Mutating an antibody Fv against an ArsR family regulator

The target is an ArsR family transcriptional regulator from Pseudomonadota, possibly a single domain of it: MKNIENLYKSASKAETKLKSLANSNRLMLLCLLQDAPKDVSSLVTASGLSQSVVSQHLAKLKEADVVTADKEGKSIIYKITDPVTLSILSSLYLAYCYPN

The starting Fv, with each chain numbered sequentially: VH: QVQLVQSGAEVKKPGASVKVSCKASGYNSDYYSISWVRQAPGQGIEWMGWILPVSGLANYAQKVQGRVTMTTDRSTSTAYMDLRSLRSDDTAVYYCARMPLFGQSYRGGYSGMDVWGQGTTVTVSS VL: DVVMTQSPLSLPVTLGQPASISCRSSQSLDKPFTLNSLNWFQQRPGQSPRRLIYKTSNLASGVPDRFSGSGSGTDFTLKISRVEAEDVGFYYCMQGNLRSSTFGGGTKVEIK

Backbone model:
Amino acid sequence: MKNIENLYKSASKAETKLKSLANSNRLMLLCLLQDAPKDVSSLVTASGLSQSVVSQHLAKLKEADVVTADKEGKSIIYKITDPVTLSILSSLYLAYCYPN
Amino acid sequence: QVQLVQSGAEVKKPGASVKVSCKASGYNSDYYSISWVRQAPGQGIEWMGWILPVSGLANYAQKVQGRVTMTTDRSTSTAYMDLRSLRSDDTAVYYCARMPLFGQSYRGGYSGMDVWGQGTTVTVSS
Amino acid sequence: DVVMTQSPLSLPVTLGQPASISCRSSQSLDKPFTLNSLNWFQQRPGQSPRRLIYKTSNLASGVPDRFSGSGSGTDFTLKISRVEAEDVGFYYCMQGNLRSSTFGGGTKVEIK
């Protein structure tokens, strides 16, 4: 009984994580952030998305604890801080970006 | 201080297996991969694969695919490389090296193997 | 897999003079949204390799500024502005991405 209850709690945490990644724009932003921490204007330039769309997606990723925002000088810098997310991104990269 | 400390030298006969350990200290291994490479006497460096300690996801070089297994023990921060069906041309120094999962700075980006183990000599002879 | 070709294979140099090592990749490393990095390593006699340069031109911590890296596309260069005795050894380029890491064949630097 407790063993099954703990499994459902773990599944719920995994569901929340996967839902935060289930968007092509968010995956593209995460690819850019895997390269290096970046501010919003750098993400706008590299992604071709509008500032409002980028900011909206970053807020969702921050709410899901996938990224953090830190002030460095006058800029707000986003970076990926969740190792589980990085492992998922790596697996997706191997499957879709480096096909045989 | 960041360190990768490898197990000691091994002498093996053809057909045997070897398991080299790589103990990490001084950093959080969940944020790095561990790569394994080898260097035969007088030769260049050959990449064998990598493993992500956070998940156990591993990826192997084609030349050793099917003969190598890479694992980690997160409780001891130790990575292992198990090479089976040894041949004389597997004689080499084996190195582990860590690699960040993401860029370290605004300008740095994805970077290569920044810290290396001391090496483990594996000799395969009749 | 990306093949990395280094030249020269042997580089005898005079102390205090510049040295240059070339590395060529079989595929461009400039592809967008790839996590490719071009790195340079030094292996002194009897030692583990150490990283000199990462992502083409960034100097690794603790590496003297007489080392520099440059290049793009398929062509990359490591330069030593003034060779010192401690620079003797082998130098390797490496491309790394999530699929694989591949090393050049190495360049032996020795004092003539």

All structures and binding effects here are computed predictions, not experimental measurements.

In the first trial, the predicted affinity conferred by valine in place of light Leu98, in CDR-L3, trails that of the starting Fv. Valine keeps leucine's contacts with target Ser90 and Tyr93 and adds Tyr98, so local packing does not explain the decline. The starting Fv remains the working design, which changes only when a trial improves on it.

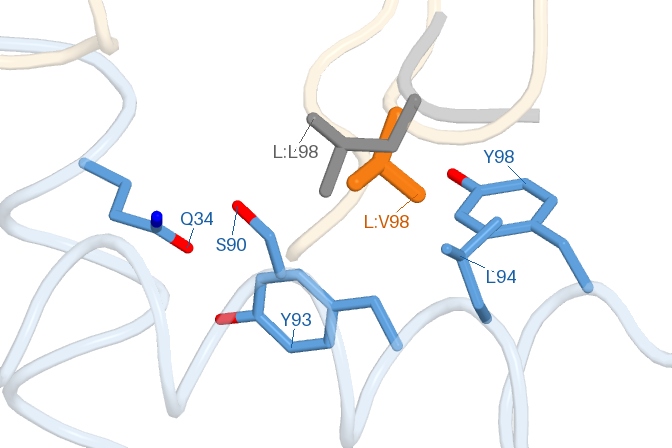
Light Leu98 (old side chain, gray) becomes valine (new, orange) near target Ser90, Tyr93 and Tyr98 (blue). Throughout, dashed lines are the polar contacts of just the one model drawn; the discussion ignores those that don't recur across predictions.

The modeled complex suggests that leucines in place of heavy Tyr31 and Val54, in CDR-H1 and CDR-H2, loosen binding. Both touch target Pro83, and Leu54 also reaches Val84. However, Leu31 cannot make tyrosine's hydrogen bond to the target Thr81 backbone, and heavy Ser55 loses its bond to target Ser87. The polar losses may outweigh the added packing.

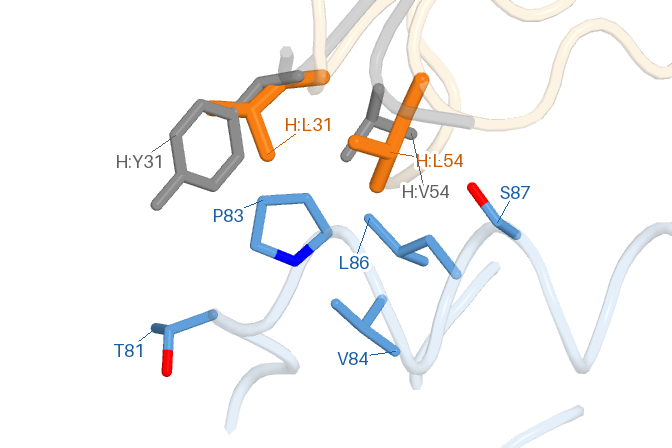
Leucines at heavy 31 and 54, with target Thr81, Pro83, Val84 and Ser87.

Serine in place of light Asn97 spares predicted affinity and is not adopted. Asparagine rests against target Tyr98, whereas the shorter serine finds no lasting partner, suggesting that this contact contributes little.

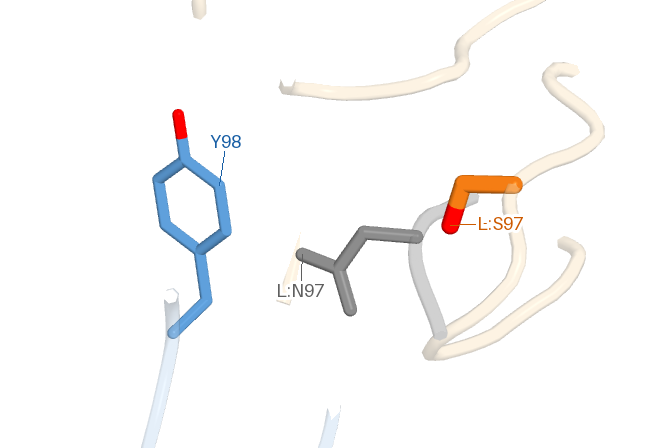
Serine at light 97, with target Tyr98.

With phenylalanine in place of heavy Tyr110 and lysine in place of light Arg99, computed affinity roughly equals that of the working design, which stands. Heavy 110 loses its backbone hydrogen bond to target Asp35, while light Lys55 gains a bond to that residue's backbone. Lys99, long and positive like arginine, keeps target Tyr98 and adds Leu94. Gains and losses may cancel.

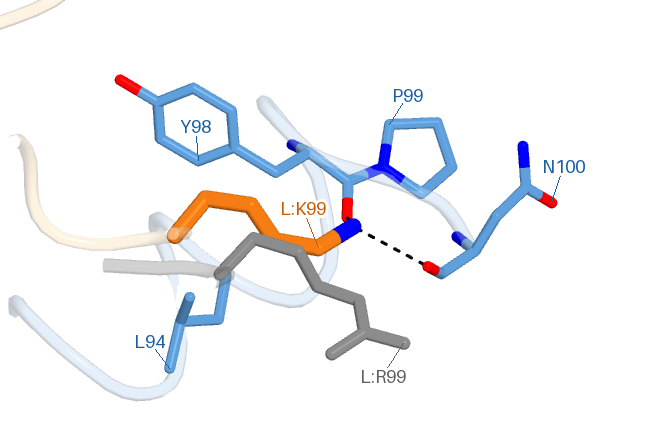
Lysine at light 99, with target Leu94 and Tyr98.

Modeling suggests that glutamate in place of heavy Tyr106, in CDR-H3, tightens binding. Tyrosine lies against target Ile77, while glutamate only grazes Pro37. The benefit probably comes from the loop resettling: heavy Leu101 meets target Pro83, heavy Gln104 meets target Leu86, and heavy Gly109 bonds backbone to backbone with target Gln34, although some earlier contacts lapse. Glu106 enters the working design.

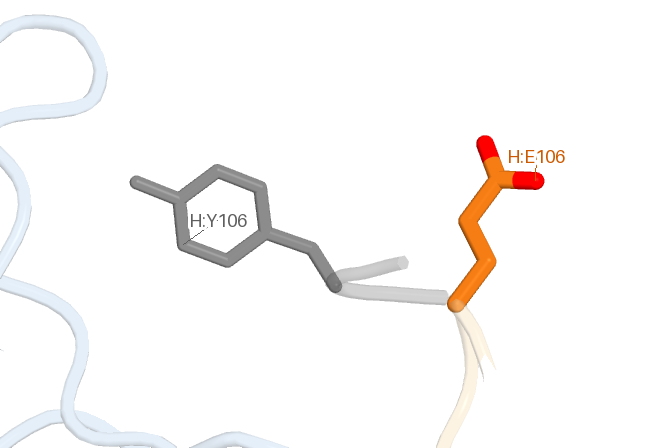
Glutamate at heavy 106, with the old binder overlaid on the new pose and no target residue close enough to draw.

The next trial, with isoleucine in place of heavy Tyr31, arginine in place of heavy Asn59 and leucine in place of light Phe33, severely compromises predicted affinity. The original residues touch target Pro83, Leu94, and Met28 and Cys31, respectively. Removing aromatic rings and putting a charge beside leucine could each hurt, but no reliable pose emerges to show how.

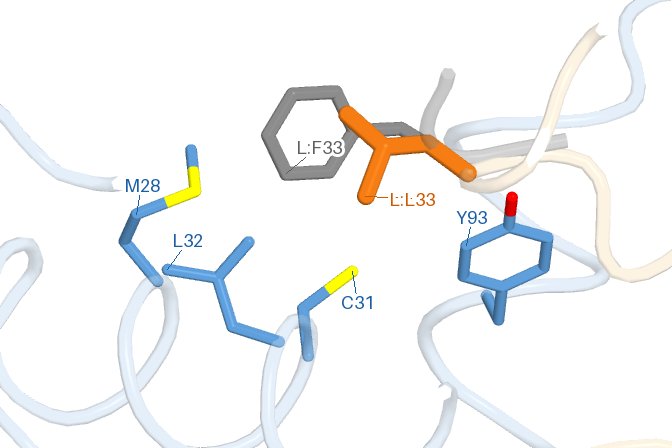
Leucine at light 33, with target Met28, Cys31, Leu32 and Tyr93.

The expected affinity conferred by asparagine in place of heavy Leu57, phenylalanine in place of light Asn97 and lysine in place of light Arg99 falls far below the working design's. Leu57 covers target Ser90 and Ser91, Asn97 now hydrogen-bonds to target Tyr93, and Arg99 bonds to the target Leu94 backbone. The variant's placement is uncertain. Lysine's earlier tolerance casts tentative suspicion on the other mutations.

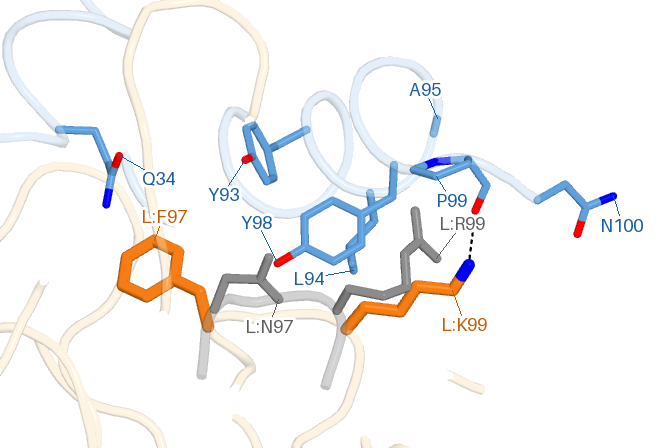
Phenylalanine at light 97 and lysine at light 99, with target Tyr93, Leu94 and Tyr98.

The modeled complex suggests that tyrosine in place of heavy Gly103 loosens binding. Glycine skims target Leu33, Gln34, Ile80 and Leu86, whereas tyrosine lies against Pro37 and Lys79. The CDR-H3 contacts gained with Glu106 disappear, as though the loop must move to accommodate the ring.

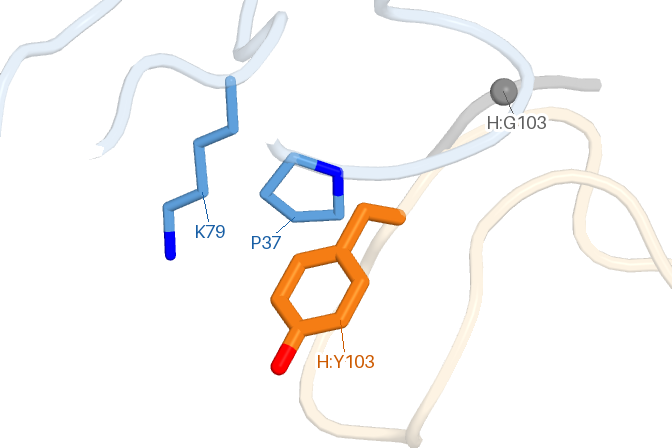
Tyrosine at heavy 103, with target Pro37 and Lys79 and the old binder overlaid on the new pose.

Arginine in place of light Leu35, in CDR-L1, compromises predicted affinity. Leucine touches target Asp35; arginine retains this and adds hydrogen bonds to Gln34, Tyr93 and the Cys31 backbone. Meanwhile heavy Gly109 and light Lys55 lose bonds to the target backbone. The new bonds may not repay those losses and the cost of stripping water from a charged group.

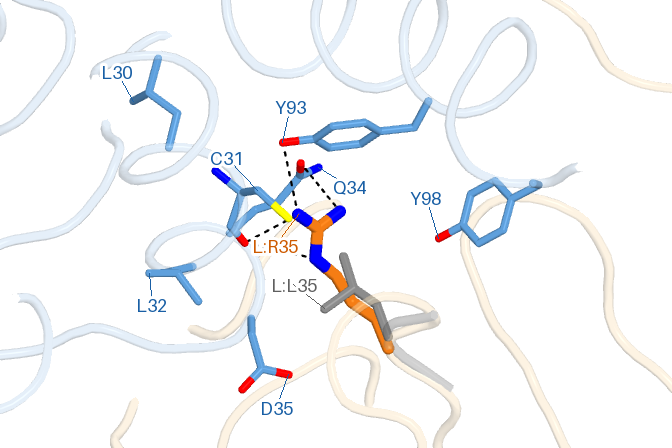
Arginine at light 35, with target Cys31, Gln34, Asp35 and Tyr93.

With histidine in place of heavy Tyr31 and glycine in place of light Arg99, computed affinity trails the working design's by a wide margin. Histidine preserves the contact with target Pro83. Glycine gives up arginine's packing on target Leu94 and Tyr98 and its bond to the Leu94 backbone, making it the likelier cause, though neither mutation is tested alone.

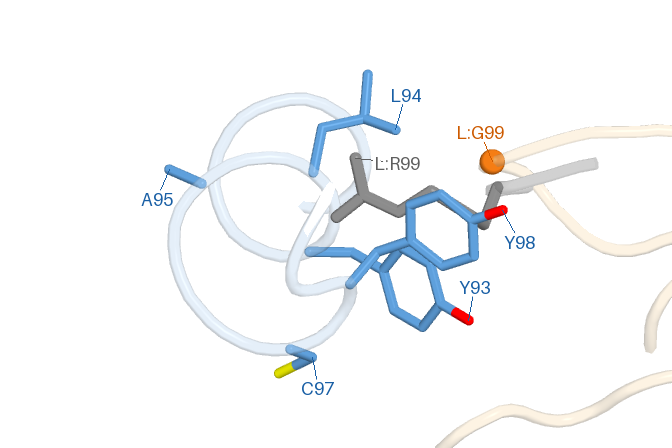
Glycine at light 99, with target Tyr93, Leu94 and Tyr98.

Modeling suggests that methionine in place of heavy Gln104, with isoleucine in place of light Leu98, tightens binding. Methionine trades glutamine's hydrogen bond to the target Thr81 backbone for broader packing on Thr81, Asp82, Pro83 and Leu86. Isoleucine keeps target Ser90 and Tyr93 and adds Leu94. Either gain in nonpolar contact could be responsible, and both mutations are carried forward.

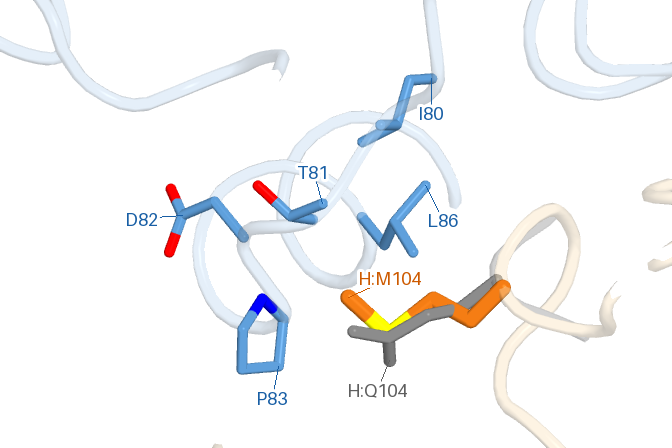
Methionine at heavy 104, with target Thr81, Asp82, Pro83 and Leu86.

A heavy-chain trial with phenylalanine in place of Val54, leucine in place of Phe102 and glutamine in place of Met104 boosts predicted affinity. Phe54 extends from target Pro83 to Val84. Leu102 loses its predecessor's backbone bond to target Gln34 but nestles against Gln34, Ile80 and Leu86. The restored Gln104 withdraws toward target Pro37, and heavy Tyr31 regains its bond to target Thr81. Leucine may take over methionine's role of covering Leu86. All three mutations are kept.

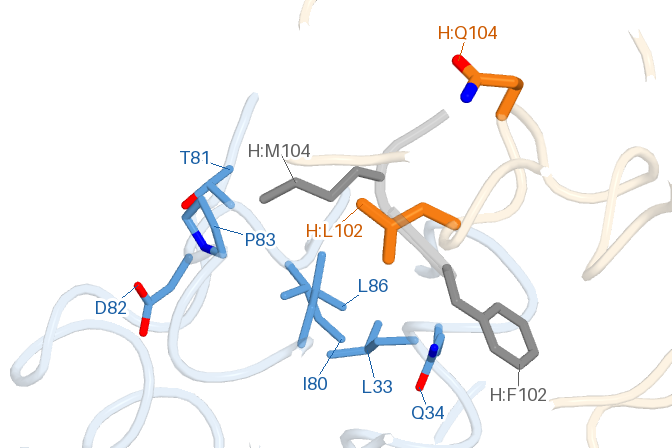
Leucine at heavy 102 and glutamine at heavy 104, with target Gln34, Ile80, Pro83 and Leu86.

The predicted affinity conferred by leucine in place of heavy Ser55 lies far below that of the working design. Serine hydrogen-bonds to target Ser87, while leucine can only press against it. Covering a hydroxyl without offering it a partner is a plausible cause.

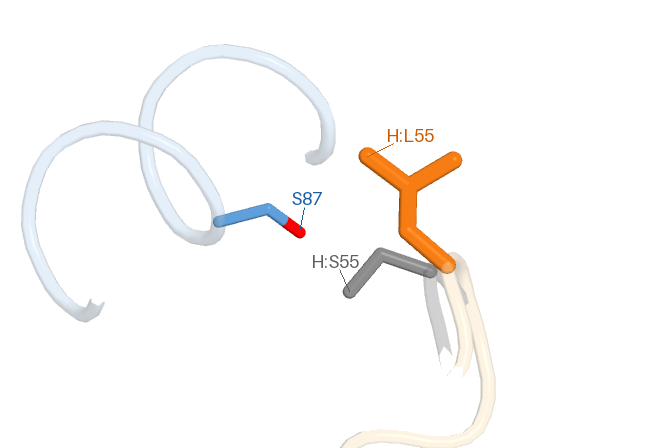
Leucine at heavy 55, with target Ser87.

The modeled complex suggests that valine in place of heavy Phe54, glutamate in place of heavy Ser105 and aspartate in place of heavy Glu106 together loosen binding. Valine holds target Pro83 but no longer reaches Val84, and positions 105 and 106 lose their glancing contact with target Ala36 and Pro37. Reduced packing or added negative charge could be responsible.

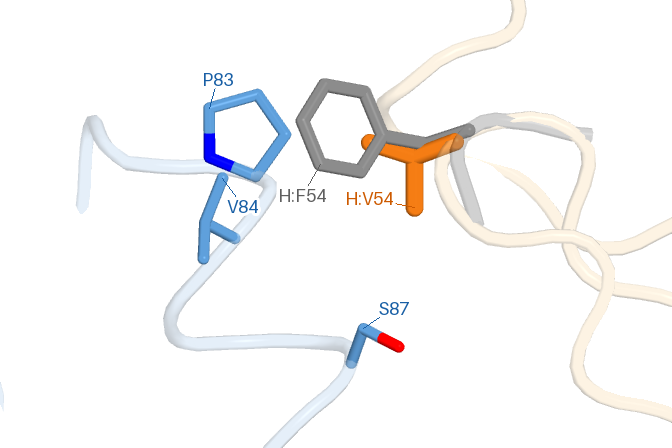
Valine at heavy 54, with target Pro83, Val84 and Ser87.

Threonine in place of heavy Leu102, with isoleucine in place of light Asn97, compromises expected affinity. Isoleucine touches target Tyr98 just as asparagine does. The smaller, more polar threonine keeps target Leu86 but loses Gln34 and Ile80, which points to position 102 without isolating it.

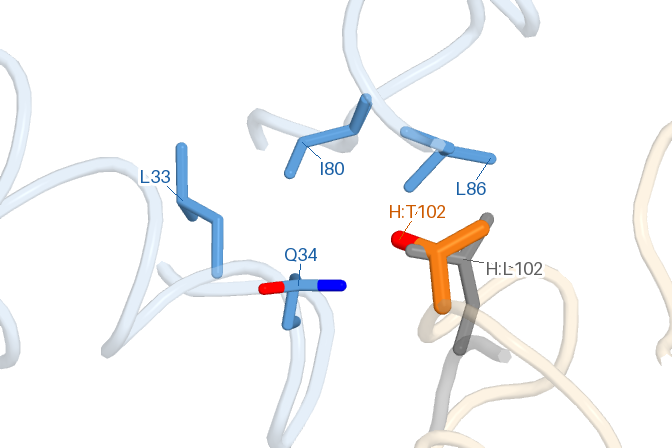
Threonine at heavy 102, with target Gln34, Ile80 and Leu86.

With glycine in place of heavy Asp30 and proline in place of heavy Leu102, computed affinity falls well short of the working design's. Glycine only brushes target Pro83, which aspartate packs against, and proline keeps target Gln34 but abandons Ile80 and Leu86. The salt bridge from light Lys55 to target Asp35 also breaks. Both mutations alter backbone flexibility and may reshape their loops.

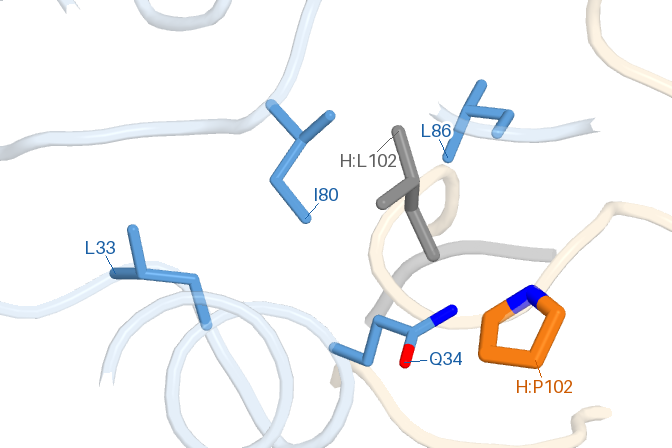
Proline at heavy 102, with target Gln34, Ile80 and Leu86.

Modeling suggests that proline in place of heavy Ala58, with aspartate in place of heavy Ser105, greatly loosens binding. Ala58 has no persistent target contact and Ser105 merely skirts target Ala36 and Pro37, so the old contacts explain little, and the variant cannot be placed reliably. Proline might distort CDR-H2, or aspartate might repel target Asp35.

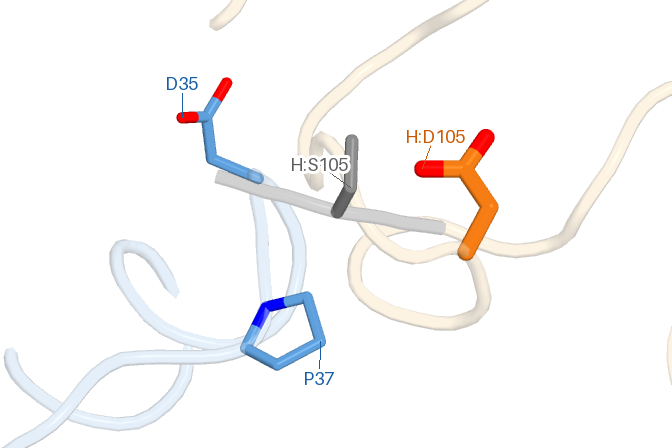
Aspartate at heavy 105, with target Asp35 and Pro37 and the variant overlaid on the earlier pose.

Aspartate in place of heavy Leu101, with asparagine in place of light Thr34, sharply compromises predicted affinity. Asp101 loses leucine's backbone bond to target Gln34 and sets a charge against nonpolar Leu86, probably a poor match. Asn34 bonds to target Asp35, but threonine's backbone bond to target Tyr98 goes, as does the bond from heavy Gly103 to target Gln34.

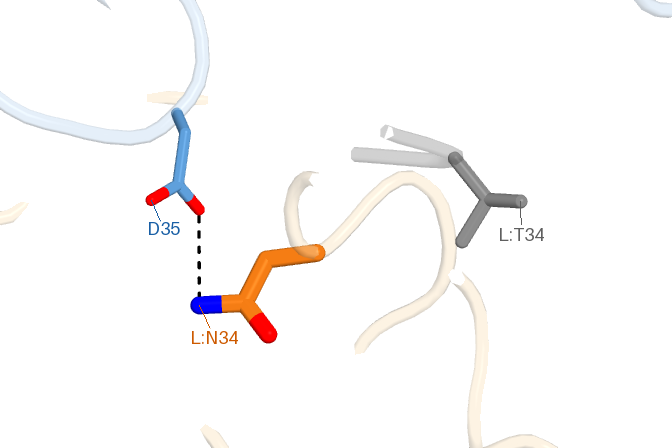
Asparagine at light 34, with target Asp35 and the old binder overlaid on the new pose.

The best design carries heavy Phe54, Leu102 and Glu106 and light Ile98. Its interface is modeled with confidence, and it is predicted to bind far better than the starting Fv: VH: QVQLVQSGAEVKKPGASVKVSCKASGYNSDYYSISWVRQAPGQGIEWMGWILPFSGLANYAQKVQGRVTMTTDRSTSTAYMDLRSLRSDDTAVYYCARMPLLGQSERGGYSGMDVWGQGTTVTVSS VL: DVVMTQSPLSLPVTLGQPASISCRSSQSLDKPFTLNSLNWFQQRPGQSPRRLIYKTSNLASGVPDRFSGSGSGTDFTLKISRVEAEDVGFYYCMQGNIRSSTFGGGTKVEIK

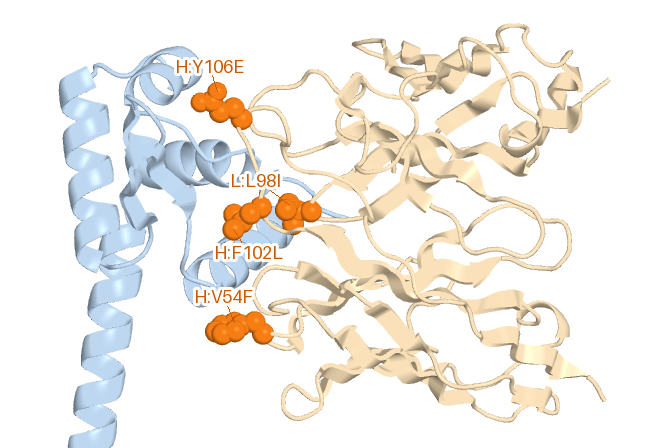
The final complex, with the target pale blue, the binder pale orange and the changed side chains as orange spheres.

The predictions favor nonpolar cover for target Ile80, Pro83, Val84 and Leu86, supplied by leucines at heavy 101 and 102 and aromatic rings at heavy 31 and 54. On the light chain, they favor Phe33 against target Met28, Cys31 and Leu32, Ile98 against target Ser90 and Tyr93, and a long side chain at 99 against target Leu94 and Tyr98. Many of these preferences rest on combined mutations.

Single mutations support a small hydrogen-bonding residue at heavy 55 for target Ser87, glycine at heavy 103 beside target Gln34, glutamate over tyrosine at heavy 106, and leucine over arginine at light 35, near the salt bridge between light Lys55 and target Asp35. The predictions disfavor bulk at heavy 55 or 103, a shorter side chain at heavy 102 or light 98, and, more tentatively, charge against target Leu86.